# Fitting a nanobody to an actinomycete cupin

The target was a quercetin dioxygenase-like protein of the cupin family, from Actinomycetes. The site spanned several of its strands and the neighboring loops.

Target sequence: MTSRSATGTGPAGRTAREADEARVLCDTRALAESPPLPGGVLWKLAESGRQLDANVVRLAPGDRITAHTETQLDVMLLVVSGDGVLGAGPADEPRPLTEGALAWLPHGAPRSITAGETGLTYVTVHPRRPGMRIGTRPGT

Starting nanobody: EVKLVESGGGLVQPGGSLRLSCAASGSTSRVQLMGWYRQTPGKQRDLVADIVSARFINYGDSVKGRFTISRDNTKNTVYLQMNSLKPEDTAVYYCYGEDLLTRDYWGQGTQVTVSS

Predicted complex (target, then binder):
């Protein structure tokens, strides 16, 4: 009989091995092929104890994330599908965002994103924001 | 730009319940994730719960099964139903919002005190 919860100091409900195993989390191209209308978050990393945050995001055609500066987090951005423009500081030329582009958005650098006529689907990965806790890994 | 205003905090006895609300105003179409963090003096802000949609809901380990987050997008409001409250739940509860590219927004905080 292995289905009942263990007593004592063992795991409750979900084993620590499942939380810690390497695995495929999602298919970002499949997510991009069926975007919701309007756009938004298509997928979000939800692992307990994670050191990174990651999101798959869709911007509908013409949508814009206005200029802002992130002061704490370095962000990597990968374009999965569609097109757009990455804006930087006032002295910098805008840069195209096309499928497969990997953009570096360091902390302290102003950025904006404008989706093109086909919309823009991208992945972001960045550290957890300092001073904020999600939880601990099982057994810690 | 975006303003988050909490309400519903207060003093409650152990085992009691409270319902927190957080209304977002301003340019709210960009605020995709909303939720709650709590903080006691000298400690970091701990996740209580966050929500993007019914598919993407997260809870802190210490509140699972006792707290429920929900969101009304027509009112740009997120709710936290807190049941079976314990003294350890005493904290300032902050509404938190995040846009699609890490820009964050915080409310002013509302005190929840669980005490006899």
């Amino acid at each position: 009989m292995t289905s009942r919860s263990a007593t004592g100091t063992g795991p409750a409900g979900r084993t620590a091995r499942e939380a810690d195993e390497a695995r495929v989390l999602c298919d970002t191209r499949a997510l991009a092929e069926s975007p919701p209308l309007p756009g938004g978050v298509l997928w979000k990393l939800a692992e307990s104890g994670r050191q990174l945050d990651a999101n798959v995001v869709r911007l509908a055609p013409g949508d814009r994330i206005t200029a802002h500066t992130e002061t704490q987090l370095d962000v990597m951005l990968l374009v999965v599908s569609g097109d757009g423009v990455l804006g930087a500081g006032p002295a910098d030329e805008p840069r195209p965002l096309t499928e497969g582009a990997l953009a570096w958005l360091p902390h302290g650098a102003p950025r904006s994103i404008t989706a093109g006529e086909t919309g823009l689907t991208y992945v972001t990965v960045h550290p957890r924001r300092p001073g904020m806790r999600i939880g601990t890994r099982p057994g810690t | 730009e975006v303003k988050l205003v909490e309400s519903g905090g207060g003093l409650v006895q152990p085992g009691g319940s409270l319902r927190l609300s957080c209304a977002a105003s301003g340019s709210t179409s960009r605020v995709q994730l909303m939720g709650w963090y709590r903080q006691t003096p000298g400690k970091q802000r701990d996740l209580v719960a966050d929500i993007v949609s019914a598919r993407f809901i997260n809870y802190g380990d210490s509140v699972k099964g006792r707290f429920t987050i929900s969101r009304d997008n027509t009112k740009n409001t997120v709710y936290l139903q807190m049941n079976s409250l314990k003294p350890e739940d005493t904290a300032v509860y902050y509404c938190y919002g995040e846009d699609l590219l890490t820009r964050d927004y915080w409310g002013q905080g509302t005190q929840v005190t669980v005490s006899s």

Residues are numbered sequentially along each chain, without an antibody numbering scheme. Every structure and binding effect here was computed, and however plausible, none was measured. In each round a script made replacements in the working design, the best nanobody so far, and the result was compared with that design.

## CDR2 and CDR3

Round 1 tried F56->M, and predicted affinity stayed about level. The phenylalanine had rested against target L42 and W43, whereas methionine lay against target V41. One hydrophobic contact seemed to stand in for another, and the starting nanobody remained the working design.

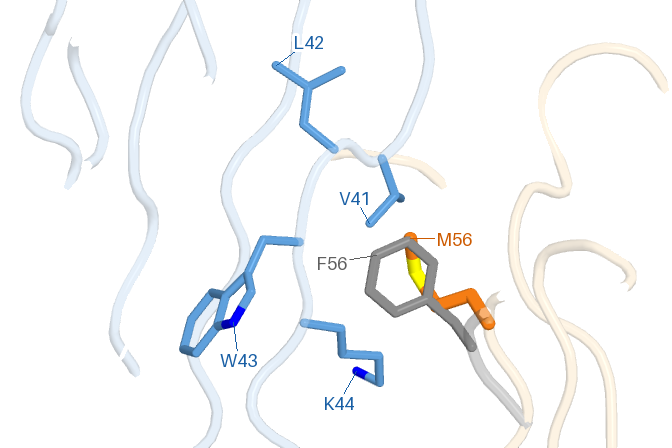
F56->M near target V41, L42 and W43, with the old side chain in gray, the new one in orange and target residues in blue. Here and below, any dashes link polar atoms that lie close in one sampled model; the text goes by what most predictions agree on, which may be fewer bonds.

In round 2, R55->N/R103->Y was predicted to weaken binding sharply. Binder R55 had no steady contact, but R103 had hydrogen-bonded to target T66 and H68. Losing those bonds might have mattered, though the variant could not be placed confidently on the target, leaving the cause unclear. Both replacements were dropped.

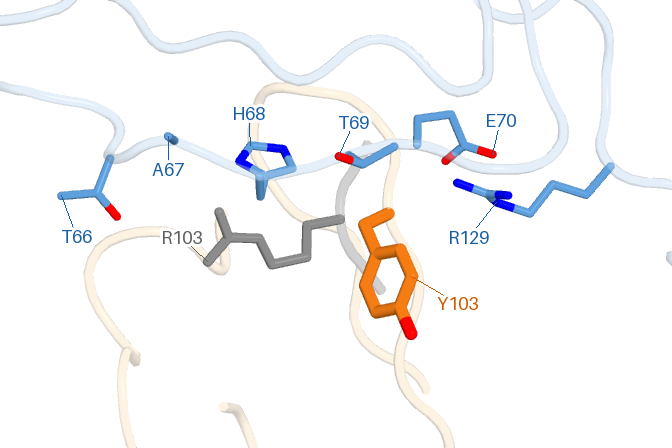
R103->Y beside target T66, H68 and E70.

Round 3 combined F56->M/N58->E/T102->V/D104->A and came out far ahead in the prediction. In CDR2, M56 touched target W43, and position 58, which had only grazed target A46, now sat against it and formed a salt bridge with target R50. In CDR3, V102 gave up threonine's hydrogen bond to target E70 but kept the contact with target H126 and the backbone bond to target R129. A104 still touched that arginine, without aspartate's salt bridge.

The new charge pair and a more hydrophobic CDR3 were plausible contributors, but no single replacement could be credited. All four entered the working design.

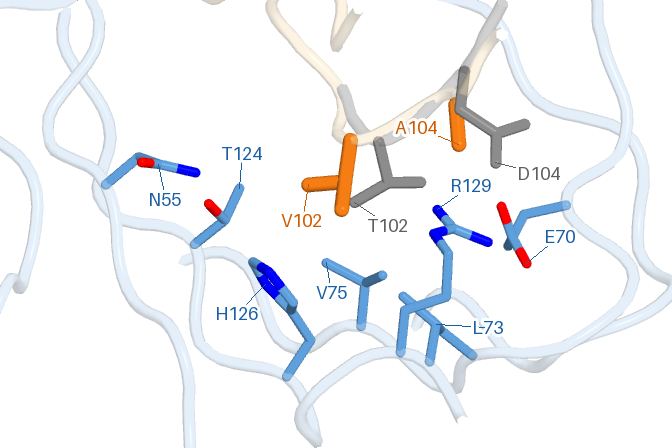
T102->V/D104->A among target E70, V75, H126 and R129.

Predicted affinity decreased with E58->R/R103->G in round 4. R58 reached target D53 and the backbone of target L45, but it also brought a positive charge close to target K44 and R50. Glycine, having no side chain, lost most of the contact with target H68. Repulsion, lost packing or both could have been responsible, and neither replacement was kept.

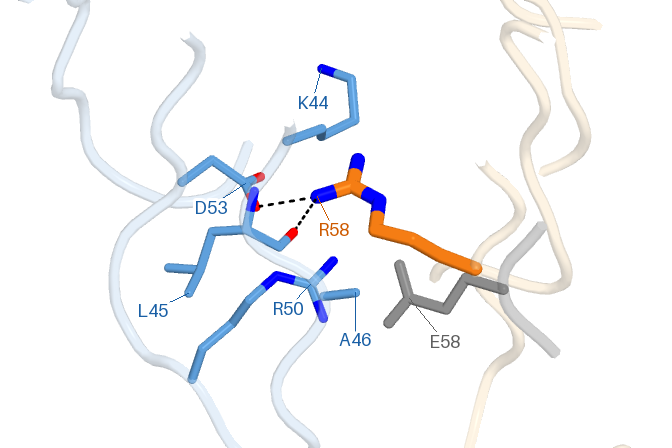
E58->R near target K44, R50 and D53.

## CDR1 and the strand carrying target V41

Round 5 made a single replacement, L33->I, which was predicted to strengthen binding. Leucine had touched only target K44, while isoleucine, which branches closer to the backbone, also reached target V41. Binder Q32 gained a hydrogen bond to that valine's backbone, E98 bonded to target N55, and V102 met target V75. The new shape apparently seated both loops better, and I33 joined the working design.

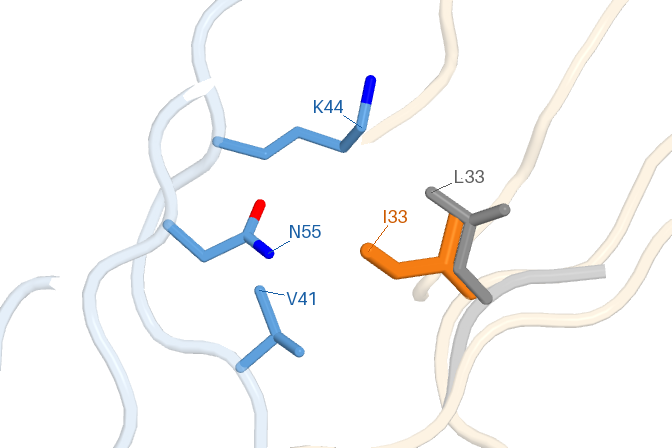
L33->I beside target V41, K44 and N55.

I33->L/V102->L came out behind in the prediction for round 6. With leucine back at 33, its contact with target V41 disappeared, as did the new hydrogen bonds from binder Q32 and E98. L102 still touched target V75 and H126 but no longer T124. Undoing round 5 might alone have explained the decline, so the effect of L102 remained uncertain. The pair was discarded.

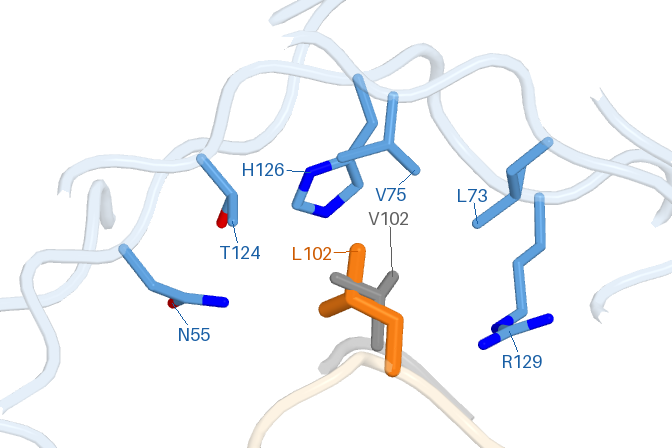
V102->L among target V75, T124 and H126.

Round 7 brought R30->L/M56->L/R103->K/A104->I, and predicted affinity fell. L30 traded a hydrogen bond to the backbone of target R64 for contact with target I65, and L56 only brushed the strand where methionine had packed. K103 and I104 kept their contacts with target H68 and R129, respectively. That made positions 30 and 56 the likelier causes, though neither was isolated. The working design was unchanged.

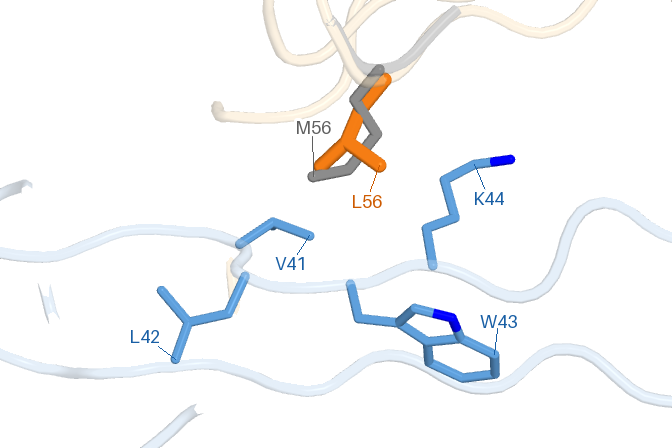
M56->L alongside target V41, L42 and W43.

## The CDR3 loop and its neighbors

A104->N made little difference to predicted binding in round 8. Like alanine, asparagine lay against target R129, suggesting that this contact tolerated a polar side chain. Binder Y37 gained a hydrogen bond to target R128 without evident benefit, and A104 stayed.

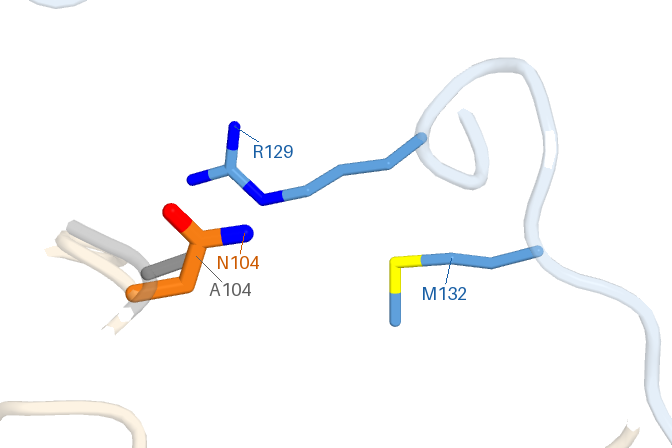
A104->N next to target R129 and M132.

Round 9 returned to CDR1 with I33->V, which was predicted to weaken binding. Valine kept the contact with target K44 but fell short of target V41. Binder Q32 lost its hydrogen bond, and V102 lost touch with target V75. Since valine shares isoleucine's branching but is a carbon shorter, position 33 seemed to need both shape and reach. I33 was retained.

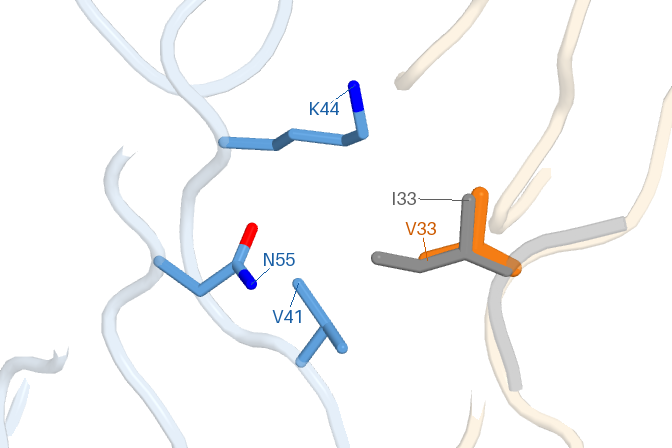
I33->V beside target V41 and K44.

With V52->T/R103->F, round 10 finished roughly even in the prediction. Threonine, similar in shape to valine, still touched target V41, and phenylalanine took over the packing against target H68. Binder Y105 gained a hydrogen bond to that histidine, while Q32 and E98 lost theirs. The pair was not adopted, but it suggested that an aromatic ring at 103 was not in itself the trouble in round 2.

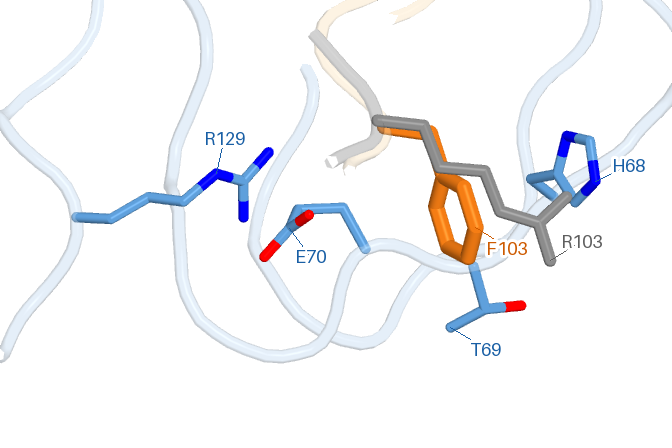
R103->F near target H68, T69 and E70.

In round 11, predicted affinity decreased with Y96->V/L101->Q. The small valine lost tyrosine's contact with target M132. L101 had nestled among target I65, H68, L105, I113 and Y122, and glutamine lost L105 and Y122 while bringing a polar amide into a largely hydrophobic pocket. Either change could have been costly, and both were left behind.

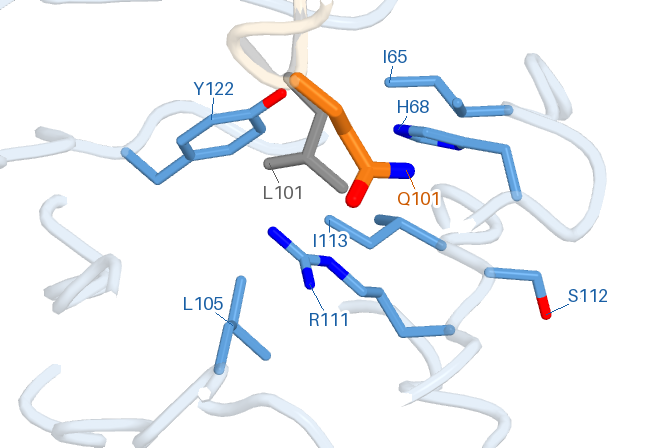
L101->Q among target I65, H68, L105, I113 and Y122.

## The loop around target H68 and the flanking strands

R30->N/D99->N came out ahead in the prediction in round 12. N30 preserved the hydrogen bond to the backbone of target R64 and added contact with target I65. Binder D99 had lacked a steady partner, whereas the neutral N99 hydrogen-bonded to target H68. Further bonds linked binder R103 to the backbone of target T69, the A104 backbone to target E70, and Y96 to target R129. This richer network might have explained the gain, though the two contributions could not be separated. Both were carried forward.

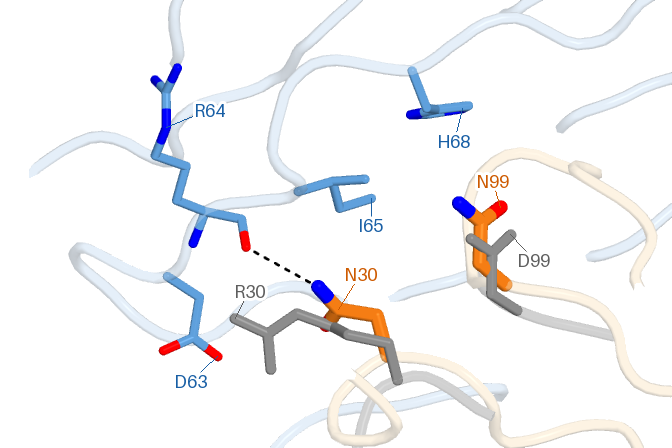
R30->N/D99->N near target R64, I65 and H68.

Round 13 tried M56->N, and the modelled binding weakened. Methionine had packed against target W43, which the shorter, polar asparagine merely skimmed. The recent hydrogen bonds from binder Y96 and A104 also vanished. Position 56 appeared to need a hydrophobic side chain with enough reach, and M56 stayed.

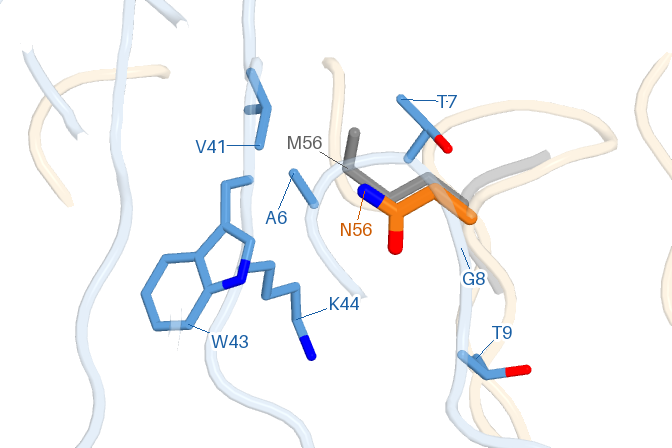
M56->N near target T7, T9, W43 and K44.

The prediction put E98->T/V102->T behind in round 14. T98 lost both the hydrogen bond to target N55 and the salt bridge with target R129. T102 held on to target H126 but not V75 or T124, perhaps because a hydroxyl suited that patch less than a methyl group. The loss could not be assigned to either, and the working design kept E98 and V102.

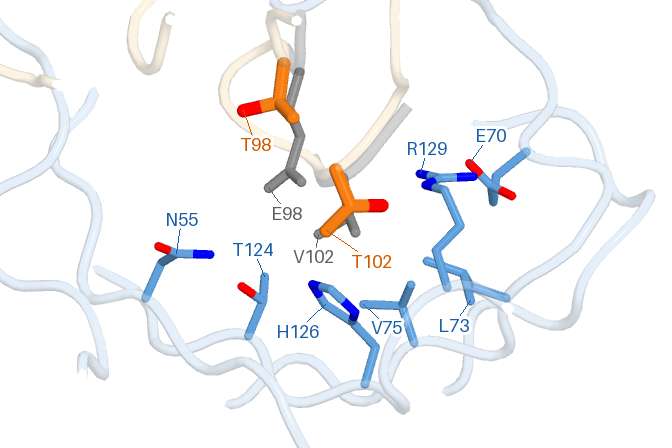
E98->T/V102->T among target N55, V75, T124 and R129.

R103->L left predicted affinity about the same in round 15. Leucine packed against target H68 as arginine had, although the hydrogen bond to target T69 disappeared, along with those from binder Y96, N99 and A104. Those bonds therefore seemed individually dispensable, or offset in ways the contacts did not show. R103 remained.

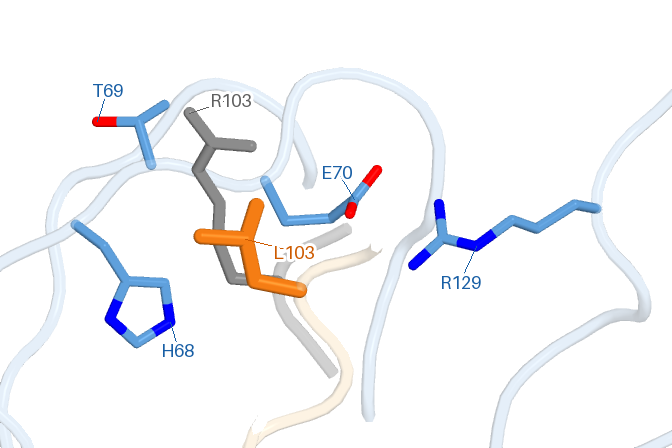
R103->L beside target H68 and T69.

Round 16 paired N30->W/D50->G, with no clear shift in predicted binding. Tryptophan spread across target D63, R64 and I65 and kept the bond to the R64 backbone, while glycine gave up a salt bridge with target K44. A gain might have cancelled a loss, or both might have been minor. Neither was adopted.

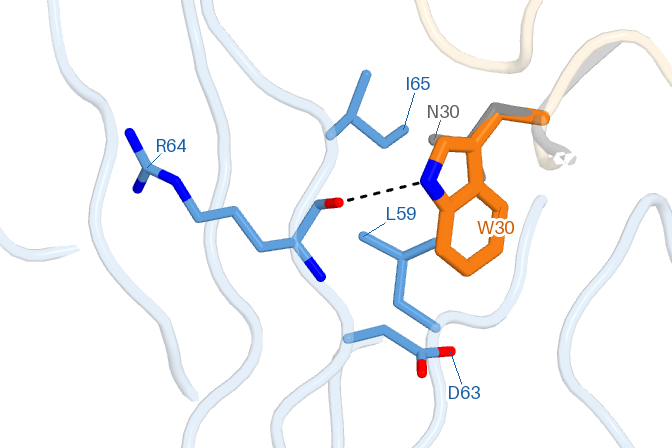
N30->W against target D63, R64 and I65.

## What this target wants

The best design was the one from round 12, which carried R30->N/L33->I/F56->M/N58->E/D99->N/T102->V/D104->A. It came out far ahead of the start in the prediction, with a confidently modelled interface.

Final nanobody: EVKLVESGGGLVQPGGSLRLSCAASGSTSNVQIMGWYRQTPGKQRDLVADIVSARMIEYGDSVKGRFTISRDNTKNTVYLQMNSLKPEDTAVYYCYGENLLVRAYWGQGTQVTVSS

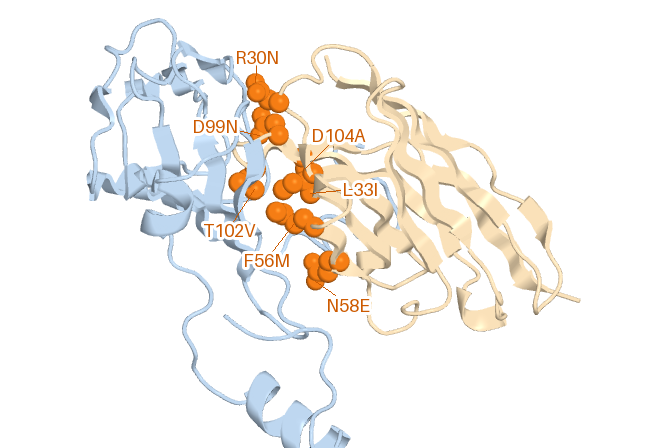
The final complex, with the target in pale blue, the nanobody in pale orange and side chains that differ from the start as orange spheres.

The predictions favored a hydrophobic CDR3 tip: L100 against target G40 and V57, L101 in the pocket around target I65 and I113, and V102 against target V75, T124 and H126. The clearest individual preferences were isoleucine at 33, spanning target V41 and K44, and methionine or phenylalanine at 56, near target W43.

Around that core, the favored design placed acidic D50 and E58 opposite target K44 and R50, Y96 and E98 beside target R129, and asparagines at 30 and 99, although these were supported only in combination. Positions 103 and 104 were more forgiving, provided they still touched target H68 and R129.

The predictions argued against leucine or valine at 33 and asparagine at 56. More tentatively, they disfavored a positive charge at 58, polar residues at 101 and 102, and trimming the side chains at 96, 98 or 103.